# Side-chain changes in a minibinder against a Streptosporangiaceae response regulator

The target was a response regulator transcription factor from Streptosporangiaceae, possibly just one domain of it.

Target sequence: MSVDLPLGFDVESALSRITDLSGREQEVLMLLAHGLTDQQIAEHLSITHRTARAHTASILCKLQVTGRIQAAMVGFAVHRGSEIVNWLTRHGGTANSQGIASSS

Starting minibinder: QNSEDSFEEVLKNPEGFFHYLQEIANNPEELEKLSEEERELLEEMVSYFSKLSPEQIKVLLKFAAKIAQ

Computed backbone of the complex, before any changes:
Amino acid sequence: MSVDLPLGFDVESALSRITDLSGREQEVLMLLAHGLTDQQIAEHLSITHRTARAHTASILCKLQVTGRIQAAMVGFAVHRGSEIVNWLTRHGGTANSQGIASSS
Amino acid sequence: QNSEDSFEEVLKNPEGFFHYLQEIANNPEELEKLSEEERELLEEMVSYFSKLSPEQIKVLLKFAAKIAQ
């Protein structure tokens, strides 16, 4: 049963919630976006595993996402989003069988 | 004509966009056309999107569009 995006995962609301994360939570979010586990996050930040789990749980709660994958998606989009859109603009998105659009 | 239609078409077919990225990543001639920064982004997108469902890719692209505004 495929469902549309979770209702609690509204893009505009999620973006506004990112700006409400603490500085430490933003650091943890970026590490989630790179695929680190709670243990790896703990090692990277020199904190306990329990503290890393608490930060992760707080991020999920504040972003109103259901899992780490969704949180990681948000972090990756924050990190690379402008570049992804720029890619699509420059390369024309040939996934739609369009010719390569060269613009001067 | 602006190419905003290209982005909306990608959102309709995120699986096709992922396939397109994979084709570029597996083609040395296409890779030579990219800058180093573009190659890094491509590698990250392919790796990351391989772990996502089509709907998740669509959501990620919508986030990217909002950030680019």

All structures and binding outcomes here were computed, and none was checked by experiment.

## Mutant 1: A64->H

A64->H was predicted to bind far worse than the parent, the best design so far. The alanine, in binder helix 5, had rested against target G81 and I84. Histidine gave no reliable model of the complex, perhaps because its rigid, polar ring fitted poorly so close to the target's backbone.

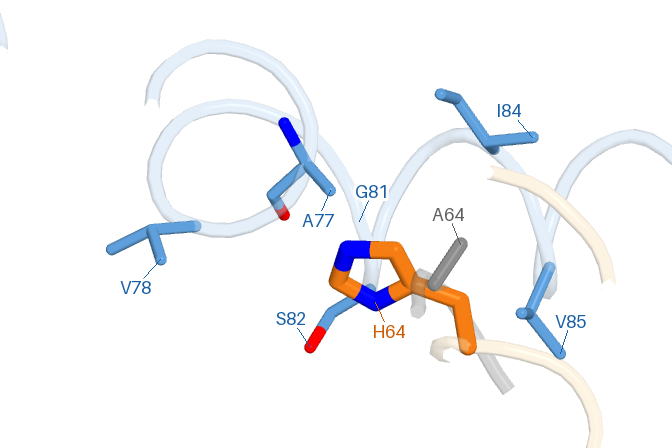
A64->H overlaid on the parent's pose near target G81 and I84, with the old side chain gray, the new one orange and target residues blue. Here and below, any dashes link polar atoms that lie close in one sampled model; some don't hold up in repeat predictions, and the text doesn't count them.

## Mutant 2: I67->A

With I67->A, the modelled interaction stayed about as strong, and the parent was kept. The helix 5 isoleucine had covered target L15, A77 and V78, whereas alanine reached only V78. Binder A68 picked up target S82. A large hydrophobic side chain seemed dispensable at position 67.

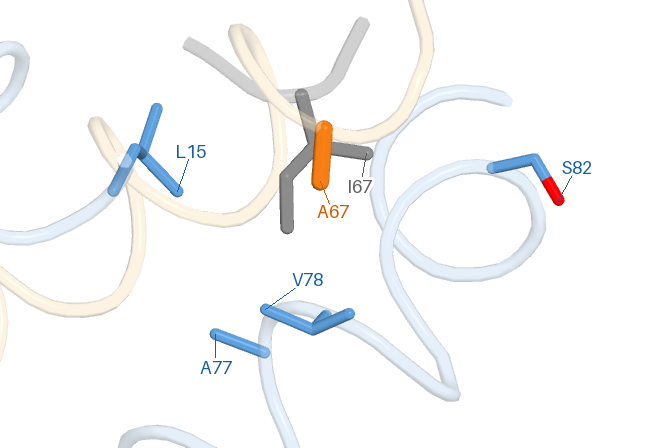
I67->A beside target L15, A77, V78 and S82.

## Mutant 3: K51->R

K51->R left predicted binding essentially unchanged and was not retained. The helix 4 lysine had no lasting contact, and arginine merely grazed target H34 and G35. Elsewhere, binder I24 met target W87, while binder K66 lost its salt bridge to target E12, with no evident net effect.

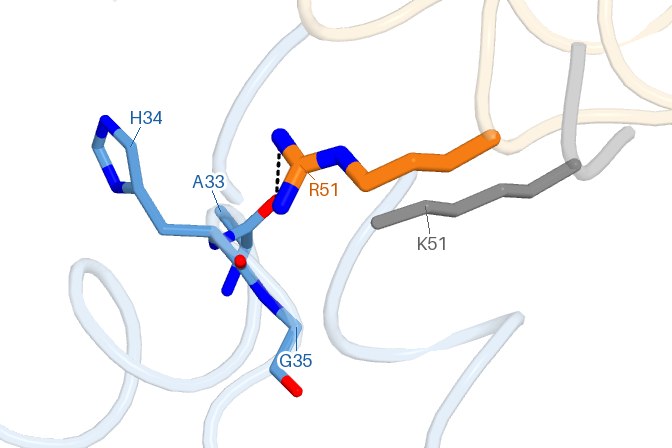
K51->R near target A33, H34 and G35.

## Mutant 4: L52->Y

L52->Y was predicted to impair binding and was dropped. From the loop between binder helices 4 and 5, leucine had leaned on target M73. Tyrosine lay against target I69 instead, and binder Y48 lost its packing with target A72. The larger ring may have disturbed the fit around M73.

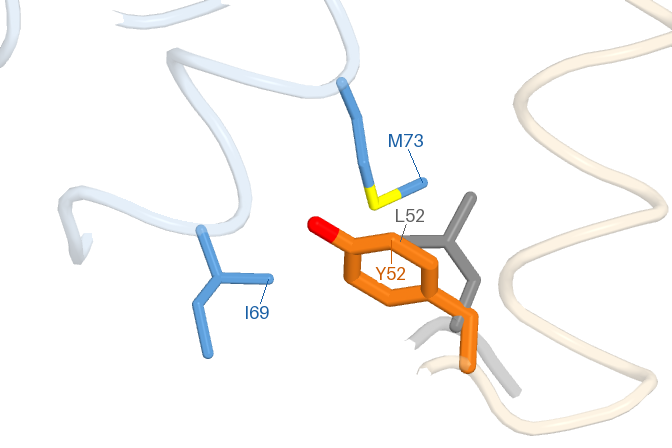
L52->Y with target I69 and M73.

## Mutant 5: F17->V and M45->Y

The modelled interaction got much weaker with F17->V and M45->Y, and no dependable pose emerged. In the parent, F17 in helix 2 had contacted target L88, and M45 in helix 4 had lain against target I84 and W87. Valine might have left a gap, or tyrosine might have crowded a space suited to flexible methionine. Both were discarded.

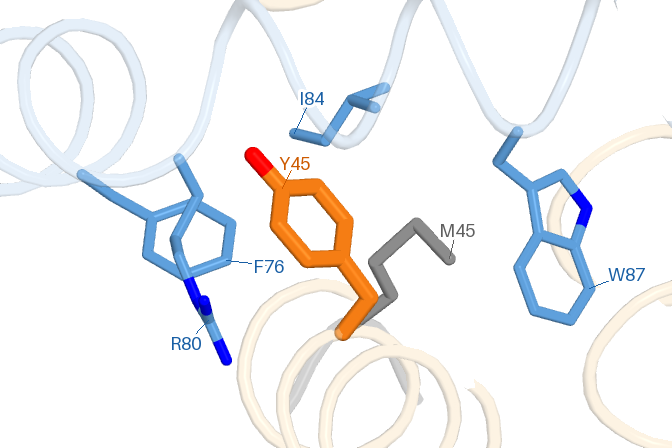
M45->Y superimposed on the parent's pose, with target F76, R80, I84 and W87.

## Mutant 6: A64->I and I67->V

A64->I with I67->V was predicted to bind about as well as the parent, which stayed. In helix 5, I64 kept target G81 and I84 and added A77, while V67 kept target L15 and V78 but released A77. Binder L60 also lost A77, and binder L41 lost target W87. Position 64 could therefore hold something larger than alanine, at least alongside a smaller residue 67.

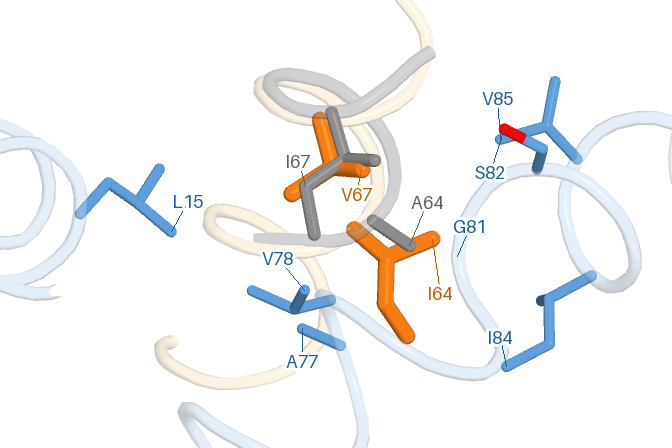
A64->I and I67->V facing target L15, A77, V78, G81 and I84.

## Mutant 7: F63->L and A64->E

Together, F63->L and A64->E were predicted to diminish binding sharply and were rejected. F63 in helix 5 had covered a hydrophobic patch of target F9, V11, A14, L15, V74 and A77. The mutant could not be placed with confidence. Leucine may have underfilled that patch, and burying glutamate against target G81 and I84 would probably be costly, but the effects could not be separated.

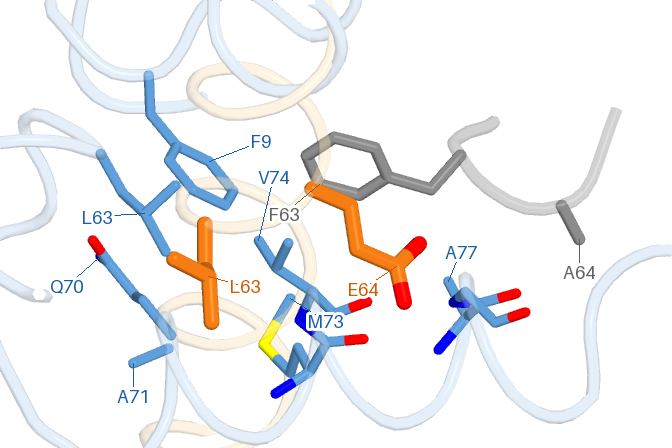
F63->L and A64->E laid over the parent's pose, with target F9, M73, V74 and A77.

## Mutant 8: F49->Y and L60->Q

The mutant carrying F49->Y and L60->Q was predicted to bind much worse, so the parent remained. F49 in helix 4 had no stable target contact, but L60 in helix 5 had nestled against target M73, F76 and A77. A polar amide on that oily surface was the likelier culprit, though no trustworthy pose was available to check.

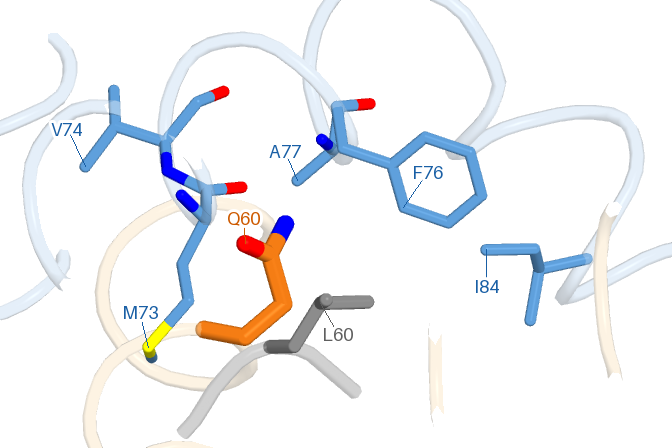
L60->Q overlaid on the parent's pose, near target M73, F76 and A77.

## Mutant 9: F49->I and E55->D

F49->I and E55->D weakened the modelled interaction and were set aside. The mutant's pose was uncertain, and the old contacts explained little: F49 had no regular target partner, and E55 in helix 5 only brushed target L5. F49 might have supported the binder's own fold.

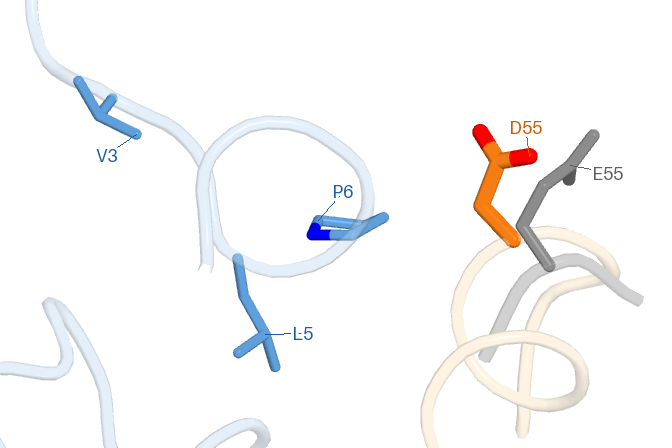
E55->D near target V3, L5 and P6.

## Mutant 10: K66->R

Predicted binding held steady with K66->R, which was not adopted. Like lysine, the helix 5 arginine formed a salt bridge with target E12 and lay along L15, and it also reached V11. Either long, positive side chain appeared to suit this spot.

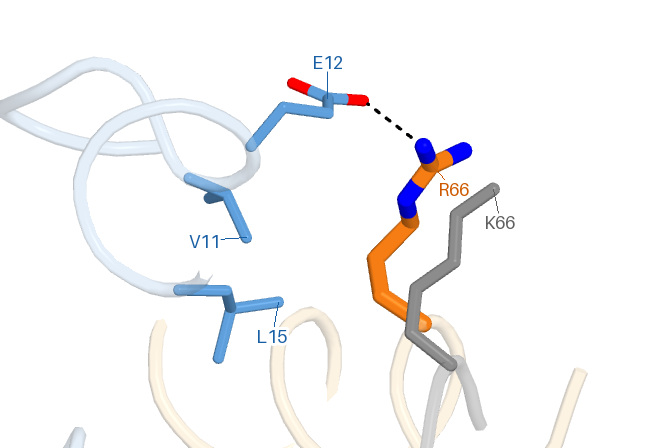
K66->R against target V11, E12 and L15.

## Mutant 11: Q1->N and A65->R

Q1->N with A65->R was predicted to improve binding, and this mutant became the parent. Residue 1, at the binder's N-terminus, made no sustained contact in either form. Residue 65 in helix 5 only skimmed target V85 before and after. Binder I24 gained target W87, but that had also happened in mutant 3 without benefit, so the contacts left the gain unexplained.

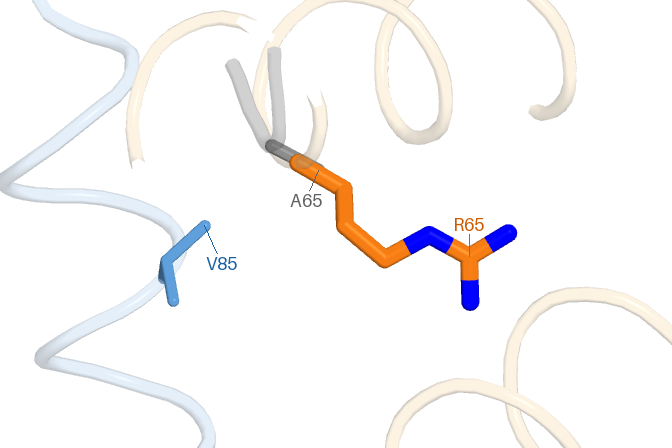
A65->R next to target V85.

## Mutant 12: A64->L

A64->L made the modelled interaction far weaker and was discarded. Leucine touched target A77, G81 and I84, just as isoleucine had in mutant 6. However, binder L34 and L42 lost target W87, and binder F63 lost target V74. Leucine may have wedged the surfaces apart. The tolerated isoleucine differed both in its branching and in having valine at position 67.

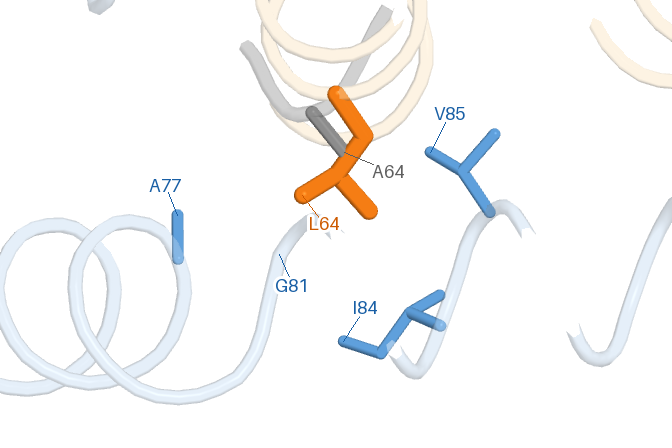
A64->L among target A77, G81, I84 and V85.

## Mutant 13: E4->P

E4->P was predicted to bind much like the parent and was not carried forward. Neither side chain held a target contact. Proline often disrupts helices, but it was probably tolerated because it sat near the start of helix 1.

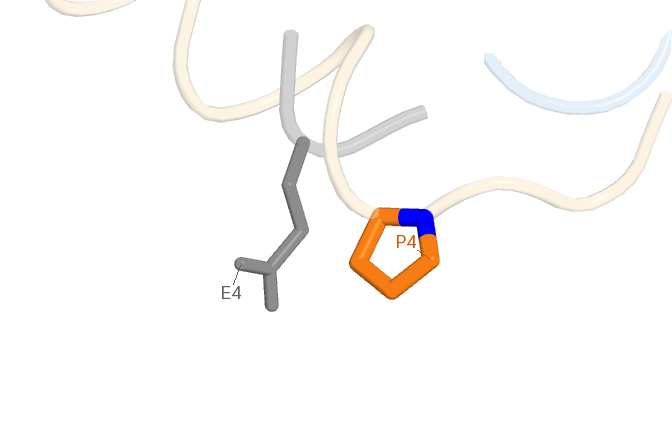
E4->P, with no target residue close enough to draw.

## Mutant 14: F7->I and F63->M

F7->I and F63->M were predicted to boost binding, giving a new parent. In helix 1, I7 kept target L88 and added V85, and neighbouring binder S6 also reached L88. In helix 5, M63 retained target V11, L15, V74 and A77, giving up A14 and gaining M73. These aliphatic side chains may have followed the hydrophobic surface better than flat rings, though neither change was tested alone.

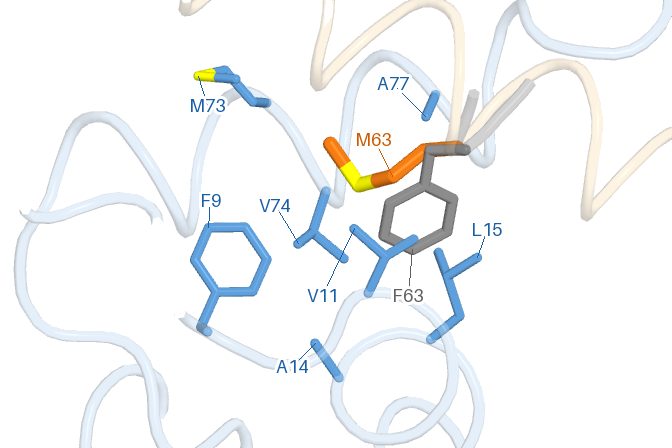
F63->M amid target V11, A14, L15, M73, V74 and A77.

## Mutant 15: M63->W and R65->T

M63->W with R65->T was predicted to impair binding severely, and the parent stood. Tryptophan kept target M73, V74 and A77 but exchanged V11 and L15 for L5. T65, like arginine, hardly touched target V85. Binder K66 lost its salt bridge to target E12. Binder helix 1 also changed partners, losing S6 on target L88 and I7 on V85 while gaining target T89 and T94. The bulky indole plausibly shifted the binder, although threonine may have contributed.

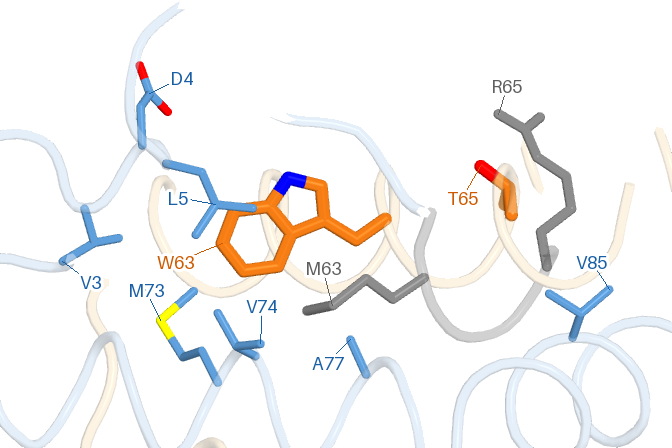
M63->W and R65->T with target L5, M73, V74, A77 and V85.

## Mutant 16: L41->M and L60->V

The modelled interaction got weaker with L41->M and L60->V, so neither was kept. In helix 4, M41 still met target R80, E83 and I84 but missed W87. The shorter V60 held target M73 but lost F76. Binder F49 gained F76, while binder E38 stopped packing against target H91. Losing leucine's contact with either aromatic ring could have accounted for the decline.

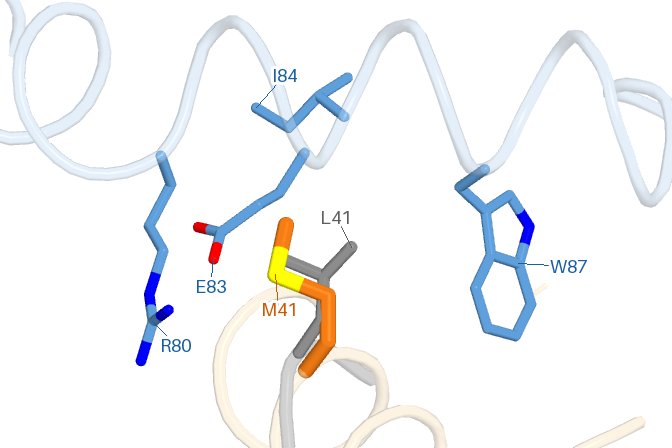
L41->M beside target R80, E83, I84 and W87.

## Mutant 17: L61->K and A64->G

This mutant, with L61->K and A64->G in helix 5, was predicted to bind far worse and was abandoned. L61 had only grazed target I84, and A64 had sat against target G81. No convincing pose resulted. Glycine could have removed a close contact and loosened the helix, or lysine could have put charge in an unfavourable place.

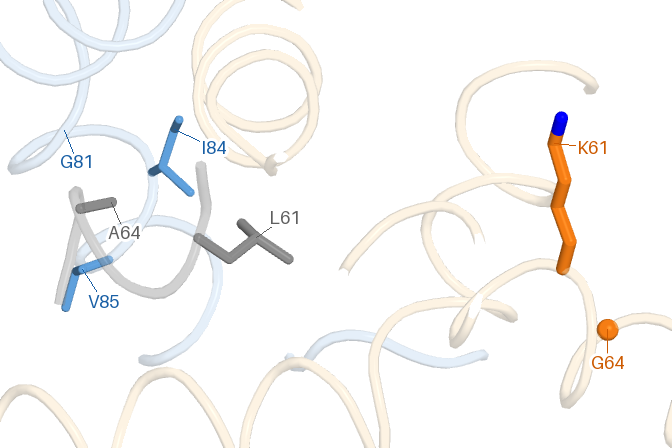
A64->G and L61->K superimposed on the parent's pose, near target G81, I84 and V85.

## Mutant 18: I7->L and Y20->K

I7->L and Y20->K made little difference to predicted binding, and the parent was retained. L7 kept target L88 but lost V85. Y20 in helix 2 had hydrogen-bonded to the backbone of target H91 and G92 and lain along the G92 to A95 loop, whereas lysine hydrogen-bonded to target N96. Binder F17 replaced I24 against target W87, and the salt bridge to target E12 disappeared. The tyrosine's loop contacts seemed replaceable.

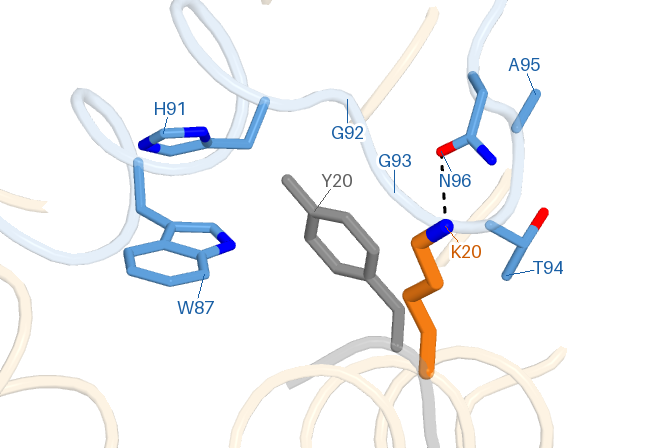
Y20->K along target H91, G92, G93, T94, A95 and N96.

## Mutant 19: Y48->F

Y48->F was predicted to bind better and was adopted. The helix 4 tyrosine had packed against target A33, A72 and F76 and hydrogen-bonded to the backbone of A72 and M73. Phenylalanine gave up those bonds and A33, packing on A72, M73 and F76, while binder L52 gained target I69. The hydroxyl's bonds may not have repaid the cost of stripping away its water.

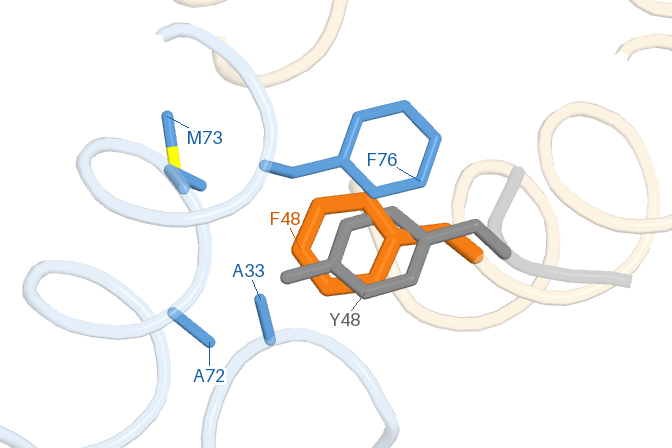
Y48->F with target A33, A72, M73 and F76.

## What the predictions favored

Mutant 19 was the best design overall. It carried Q1->N, F7->I, Y48->F, F63->M and A65->R, had a confidently modelled interface, and was predicted to bind far better than the starting design.

Final minibinder: NNSEDSIEEVLKNPEGFFHYLQEIANNPEELEKLSEEERELLEEMVSFFSKLSPEQIKVLLKMARKIAQ

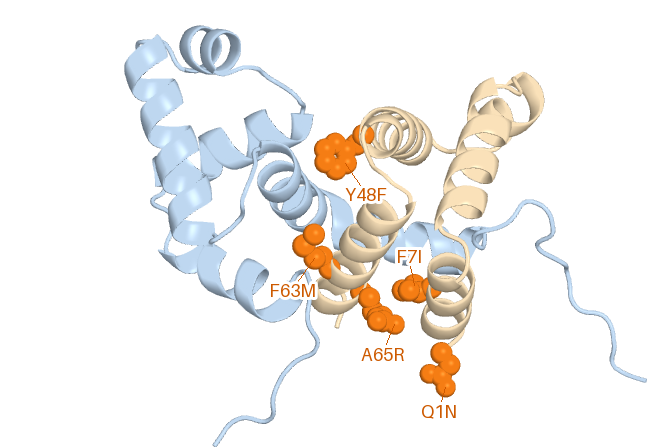
The final complex, with the target pale blue, the binder pale orange and side chains that differ from the start as orange spheres.

The predictions favored a largely hydrophobic face on binder helices 4 and 5. Around target M73 and F76, they favored phenylalanine at 48 and leucine at 52 and 60. Methionine at 63 suited the patch around target V11, L15 and V74, in combination with isoleucine at 7 against target V85 and L88. Binder L41 and M45 covered target I84 and W87. Salt bridges joined binder E38, E44 and K66 to target R90, R80 and E12, although the last seemed dispensable.

Position 64, facing target G81, was best left as alanine, with isoleucine tolerated alongside V67. Positions 4, 20, 51, 66 and 67 accepted the alternatives tried. The predictions argued against histidine or leucine at 64 and tyrosine at 52. Less certainly, since these came in pairs, they also argued against glutamate or glycine at 64, a polar or shorter residue at 60, leucine or tryptophan at 63, tyrosine at 45 and replacing F49.